A phenylalanine on one strand of the target, a galectin domain-containing protein from Pseudomonadota, offered a nonpolar patch among polar and charged neighbours. The starting design, a 78-residue minibinder, lay against this site with two helices. All structures and binding effects here were computed, so experiments might show something different.

Target sequence: MSHPKEYEIFVNTVHHKVPGPVVTFEQILQLDGVDINSVDIKLYDVDWTHGHQKGSLNPGGSVQVQNGMRFDAGKSNRS

Starting design: SRQQQLERAIDALIRFFQPIAEGINREKQAALRRAEAAFSSRTSRRERERTLDAIEDRAGDRFDAAFDQYMREKAALQ

Co-folded model of the target and the binder:
């Protein structure tokens, strides 16, 4: 059984390395420099793409990480 | 040291790739804005989805091609 030592992903176009096998909503915000202990994380959206596949993460959610995954994270205007 | 030289070379590849990724994203966002401005009350939800998905897919293809090149260049250093 073999898996990569680390995965290479992009958060708001910025390159990051993560151990996997999943990444969480909170981890993505942390990689983007958000202090998750100082903000209401429910005010943030996290969307991802890989190839032609896409999805969203909610607080507490996770997705299987793959090399080249792209995440868009930021504050939402929705309540 | 050899390890330090390798790390510096990989860092240079990342720094070279980073503006390419940013440019692809800017062009994607501009294309999305143009598409949204062109939609009308006669544009169906399905047509909107198809148009926006095509823009996202093209940007993804461009990103994937650039990322694959970065991975090949990184592998060649090792």
């Amino acid at each position: 059984m073999s898996h990569p030592k680390e995965y290479e992903i992009f958060v708001n176009t910025v390159h990051h390395k993560v151990p996997g096998p999943v990444v969480t909503f909170e981890q993505i915000l942390q990689l983007d420099g958000v202090d998750i202990n100082s903000v209401d994380i429910k005010l943030y959206d996290v969307d991802w793409t890989h190839g032609h596949q896409k999805g969203s993460l909610n607080p507490g959610g996770s997705v299987q990480v793959q090399n080249g995954m792209r995440f868009d994270a930021g504050k939402s205007n929705r309540s | 040291s050899r390890q330090q030289q390798l790390e510096r070379a990989i860092d240079a590849l990342i720094r070279f790739f980073q503006p390419i990724a940013e440019g692809i994203n800017r062009e994607k966002q501009a294309a999305l804005r143009r598409a949204e401005a062109a939609f009308s009350s006669r544009t169906s939800r399905r047509e909107r989805e198809r148009t926006l998905d095509a823009i996202e897919d093209r940007a993804g293809d461009r990103f994937d091609a650039a990322f694959d090149q970065y991975m090949r260049e990184k592998a060649a250093l090792q």

The starting design was the first lead, and each variant was made from the current lead and compared with it. Residues belong to the binder unless marked as the target's.

The first variant, F63->L + Y70->H, changed two aromatics on helix 2. F63 had rested against target F10, G68 and R70, while Y70 lay along target E8 and hydrogen-bonded to it. Predicted affinity decreased sharply. No reliable binding mode emerged, perhaps because two parts of the interface were reshaped at once.

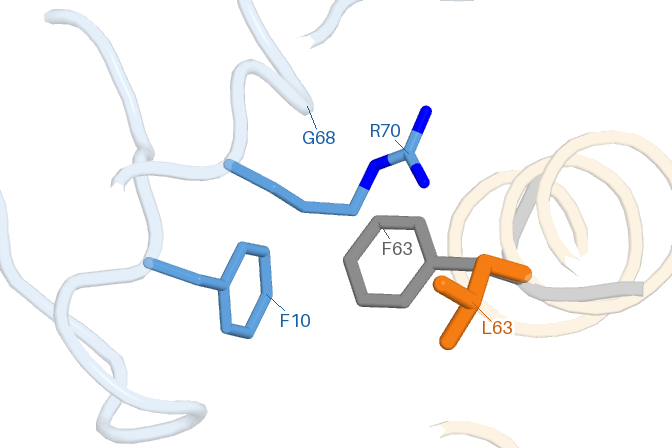
F63->L overlaid on the lead's pose near target F10, G68 and R70, with the old side chain gray, the new one orange and target residues blue. Each close-up shows one of several predicted models, with close polar atoms joined by dashes; the discussion ignores those that don't recur across predictions.

F17->H + F63->M + F67->Y altered the phenylalanines surrounding target F10, of which F67 also reached target E8, N67 and G68. This was predicted to destabilize the complex severely, leaving the binder's placement uncertain. Added polarity around the target's ring may have been costly.

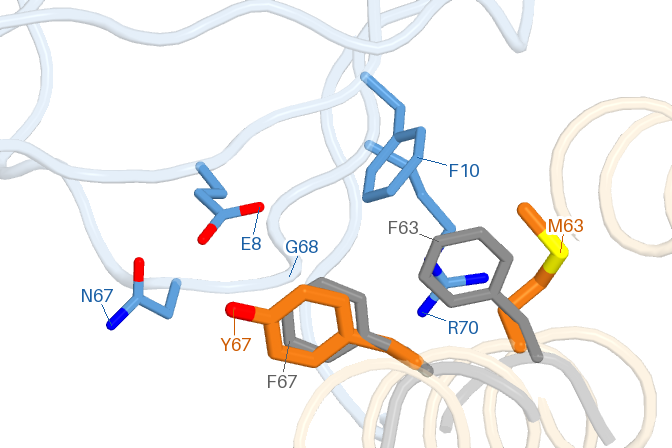
F67->Y and F63->M overlaid on the lead's pose near target E8, F10, N67, G68 and R70.

G60->T + F63->L put a branched side chain where glycine had grazed target R70, and again replaced the ring beside target F10. The pair was expected to reduce affinity greatly. Without a dependable pose, crowding at 60 could not be distinguished from poorer packing at 63.

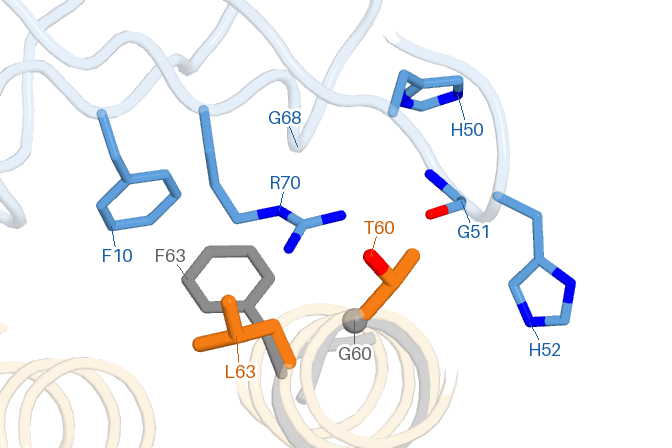
F63->L and G60->T overlaid on the lead's pose near target F10, H52 and R70.

E22->D + F63->Y shortened an acid that brushed target T13 and added a hydroxyl to the ring among target F10, G68 and R70. Predicted affinity fell steeply. D22 gained a hydrogen bond to target T13, while Y63 kept target F10 and R70 but lost G68. The hydroxyl may have fitted poorly there.

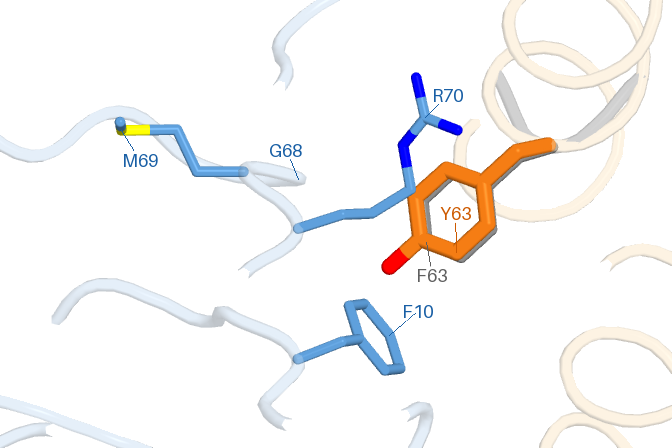
F63->Y beside target F10, G68, M69 and R70.

In F17->S + Q18->L + Y70->D, the original residues had respectively packed against target F10, hydrogen-bonded to the backbone of target T13 and H15, and bonded to target E8. A large decrease in affinity was predicted, with no trustworthy pose. A leucine side chain cannot form hydrogen bonds, and aspartate would probably repel target E8.

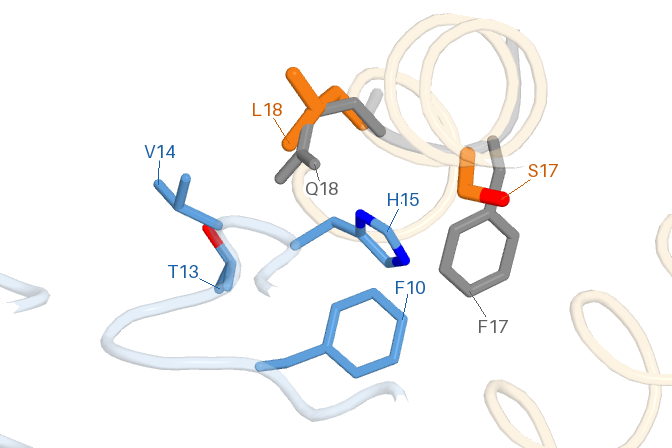
Q18->L and F17->S overlaid on the lead's pose near target F10, T13, V14 and H15.

A59->G + M71->L changed residues that only skimmed target R70 and E8, respectively. Predicted affinity was essentially unchanged, and the lead was kept. G59 had no persistent contact and L71 remained marginal, suggesting that neither original side chain contributed much.

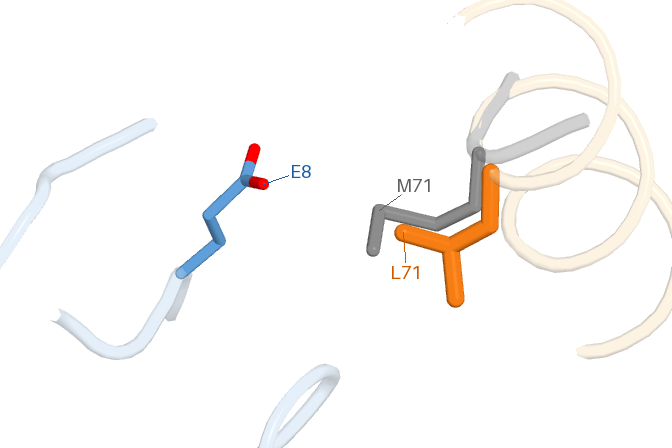
M71->L near target E8.

Q18->S + G60->M shortened the glutamine that bonded to the target backbone and enlarged the glycine near target R70. The variant was expected to reduce affinity. M60 found packing against target T49, but S18 lost steady contact. Serine was probably too short to reach the backbone.

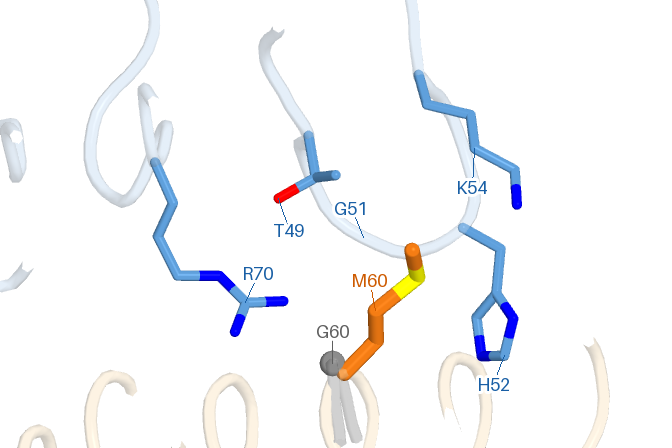
G60->M near target T49, G51, H52, K54 and R70.

I14->A + K74->H replaced an isoleucine resting on target H15 and a lysine salt-bridged to target E8. The complex was predicted to be far less stable. Both new residues barely reached those partners, consistent with alanine's small size and histidine's shorter, mostly neutral side chain.

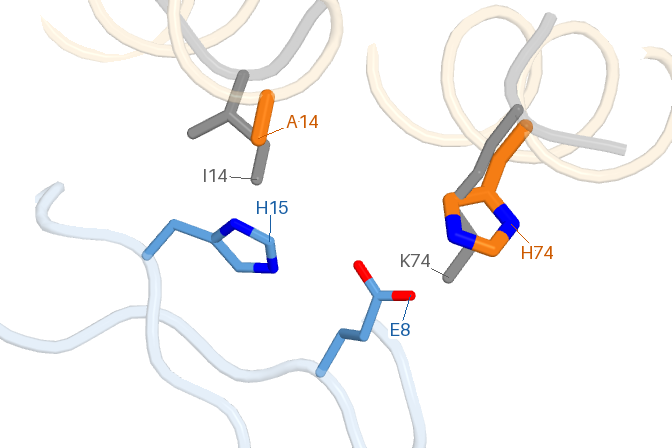
I14->A and K74->H near target H15 and E8.

Y70->M + M71->H exchanged the tyrosine bonded to target E8 and its loosely touching neighbour. Predicted affinity dropped markedly. Both replacements merely grazed target E8. Since position 71 had tolerated leucine, losing the tyrosine's ring and hydroxyl seemed the likelier cause, though this was not isolated.

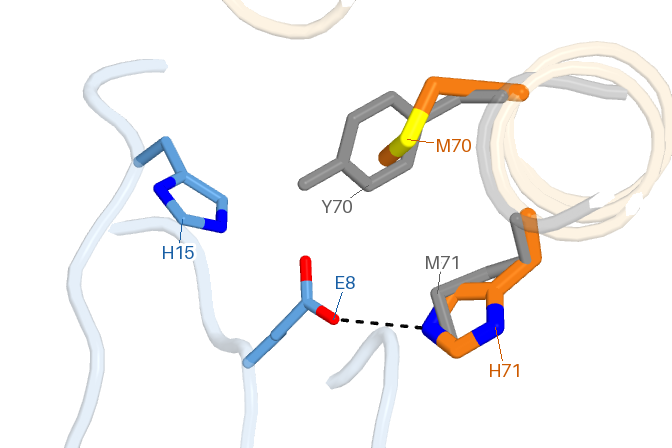
Y70->M and M71->H near target E8 and H15.

A21->S + D64->Y + Y70->P involved an alanine with no lasting contact, an aspartate lightly touching target G51 and R70, and the tyrosine on target E8. The combination was predicted to destabilize the complex strongly, and its geometry was unresolved. Proline cannot replace the tyrosine's hydrogen bond and may also have distorted helix 2.

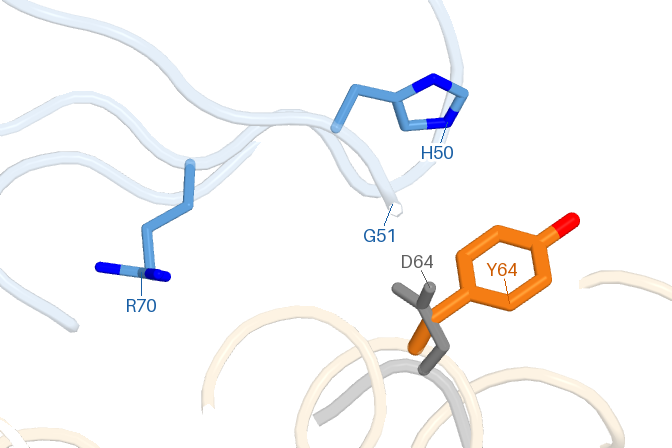
D64->Y near target H50, G51 and R70.

A59->F + D61->R + F63->Y changed an alanine at the fringe of target R70, an aspartate that packed and hydrogen-bonded with target H52, and the ring beside target F10. Expected affinity was much lower. No convincing pose was found, so extra bulk, charge reversal and the new hydroxyl all remained possible causes.

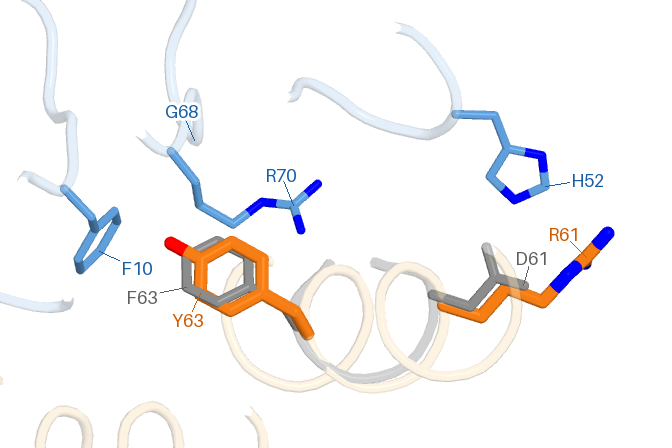
F63->Y and D61->R overlaid on the lead's pose near target F10, H52, G68 and R70.

Q18->F + D61->I + F63->I put hydrocarbons in place of the polar partners of the target backbone and target H52, and a branched side chain in place of the ring on target F10. Predicted affinity decreased greatly, with no settled placement. The missing hydrogen-bonding groups could explain this, and the effect of I63 itself was unknown.

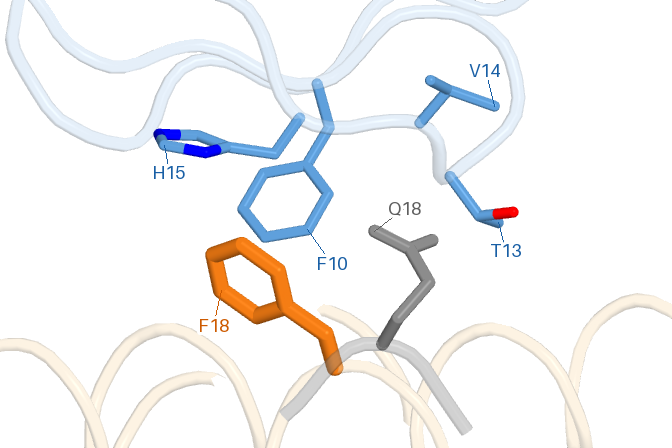
Q18->F near target F10, T13, V14 and H15.

G60->A + K74->Y added a methyl group near target R70 and replaced the lysine paired with target E8. This was predicted to destabilize the complex. A60 brushed target G51, H52 and R70, while Y74 hydrogen-bonded to target K17, which apparently did not make up for the salt bridge.

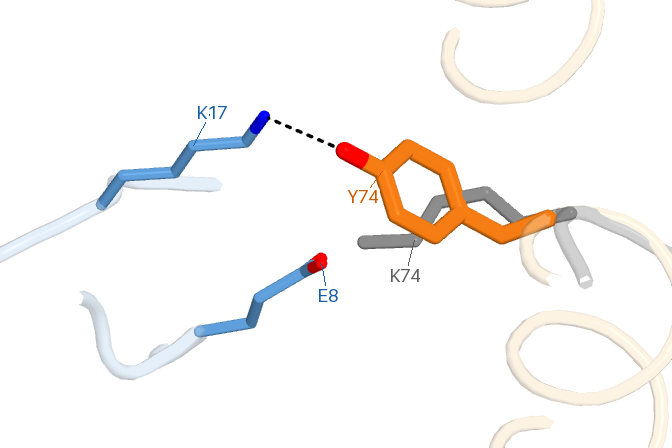
K74->Y near target E8 and K17.

K28->Q + F63->L + F67->H neutralized a lysine just touching target D72 and changed both helix 2 rings on target F10. A steep fall in affinity was predicted. The binder could not be placed reliably, possibly because the smaller side chains covered target F10 poorly.

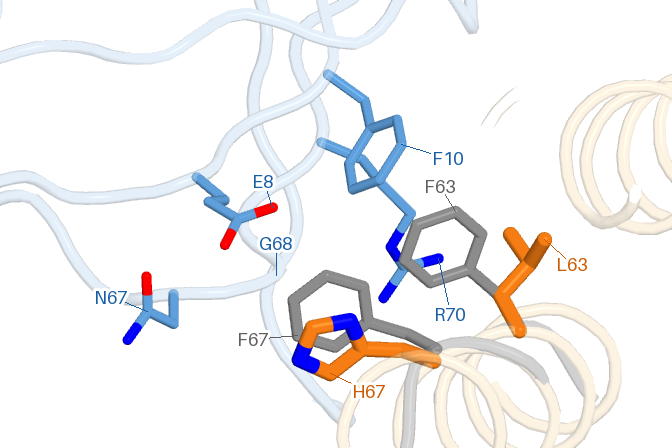
F67->H and F63->L overlaid on the lead's pose near target E8, F10, N67, G68 and R70.

D61->E + F63->V + D68->R lengthened the acid on target H52, shrank a side chain on target F10 and reversed a charge that had no steady partner. The variant was expected to reduce affinity substantially, and gave no credible pose. Valine may have been too small to maintain the packing.

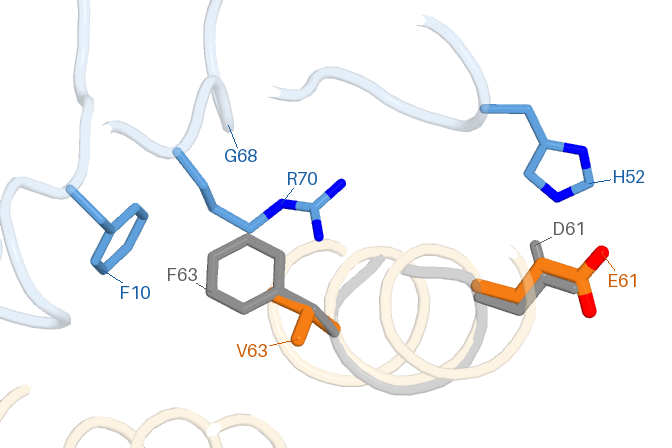
F63->V and D61->E overlaid on the lead's pose near target F10, H52, G68 and R70.

D53->N + M71->P altered an aspartate salt-bridged to target K54 and the methionine at the edge of target E8. Predicted affinity fell heavily, and the binding mode became uncertain. The lost charge may have mattered, as may a proline beside Y70, since a marginal contact position still has to hold its helix together.

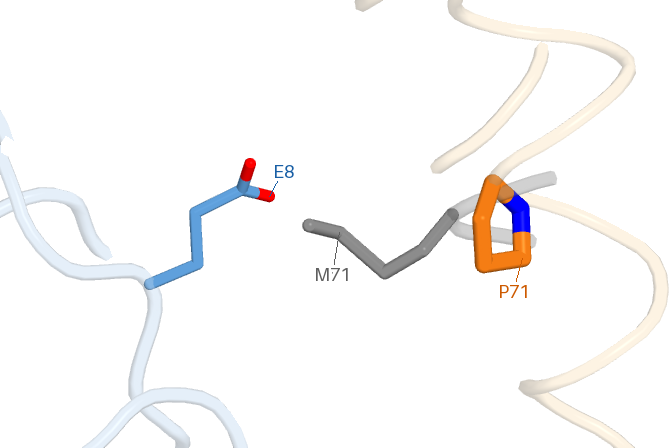
M71->P overlaid on the lead's pose near target E8.

Q18->H + D61->T + F67->Y replaced the partners of the target backbone, target H52 and the patch around target F10. The complex was predicted to be severely destabilized. With no firm pose the cause was unclear, although even chemically similar side chains can misplace a hydrogen bond or crowd a snug contact.

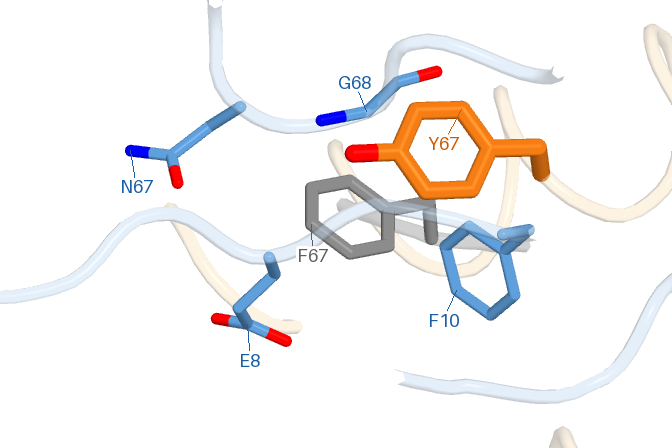
F67->Y near target E8, F10, N67 and G68.

N25->D + D64->S charged an asparagine lying against target T13 and removed an acid loosely touching target G51 and R70. Predicted affinity increased, and this variant became the current lead. D25 stayed on target T13, though close to the like-charged target D72, and S64 only grazed target G51. K28 gained a salt bridge with target D72 but also approached the positive target R70. The new bridge may have helped, though these mixed contacts did not fully explain the gain.

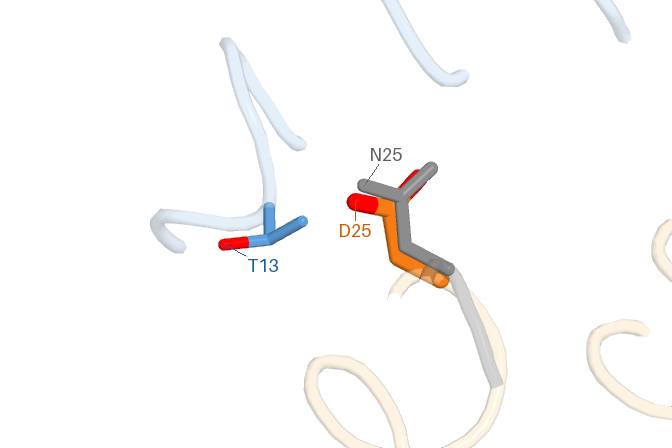
N25->D beside target T13.

A21->Y + F63->I + S64->D enlarged an alanine that had no steady contact, replaced the ring on target F10, G68 and R70, and restored the acid where serine had skimmed target G51. This was expected to enhance affinity, and all three mutations were carried forward with D25. Y21 now packed against target F10 while F17 left it, I63 held target F10 and R70, and D64 formed a salt bridge with target R70. D11 and D57 paired with target K17 and K54, Y70 reached target H15, and the like-charge approaches of D25 and K28 disappeared. The new ring on helix 1 may have complemented the smaller residue at 63, which would explain why isoleucine fared differently here, but no mutation was tested alone.

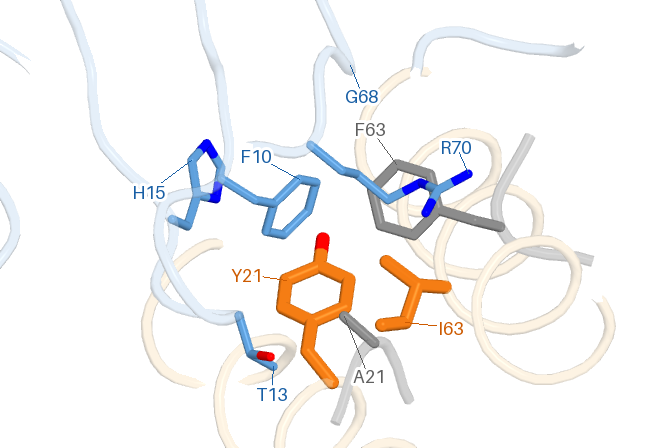
F63->I and A21->Y near target F10, T13, H15, G68 and R70.

That variant was the best overall. It differed from the start by A21->Y + N25->D + F63->I, with much higher predicted affinity and a confidently modelled interface.

Final design: SRQQQLERAIDALIRFFQPIYEGIDREKQAALRRAEAAFSSRTSRRERERTLDAIEDRAGDRIDAAFDQYMREKAALQ

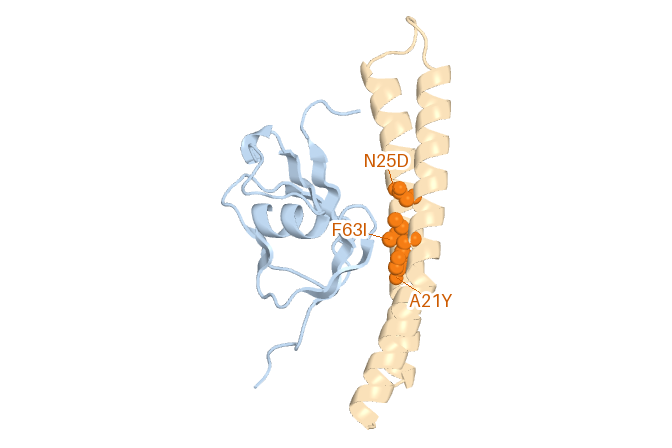
The final complex, with the target pale blue, the binder pale orange and side chains that differ from the start as orange spheres.

The predictions favored enclosing target F10 from both helices, with aromatics at 21 and 67 and a hydrophobic residue at 63, where isoleucine served in the company of Y21. Along the neighbouring target residues, they favored a sizeable aliphatic at 14 against H15, glutamine at 18 to reach the backbone of T13 and H15, and aspartate at 25 to hydrogen-bond with T13. Target E8 was best met by tyrosine at 70 and lysine at 74, and target K17, K54 and R70 by acids at 11, 57 and 64.

The predictions disfavored variants that replaced Q18, Y70 or K74, made position 67 more polar, or put proline in helix 2, although each such mutation came with others. New contacts at the rim did not appear to repay the loss of established ones, so the favored approach was to preserve those anchors while adding packing around target F10 and matching the charges nearby.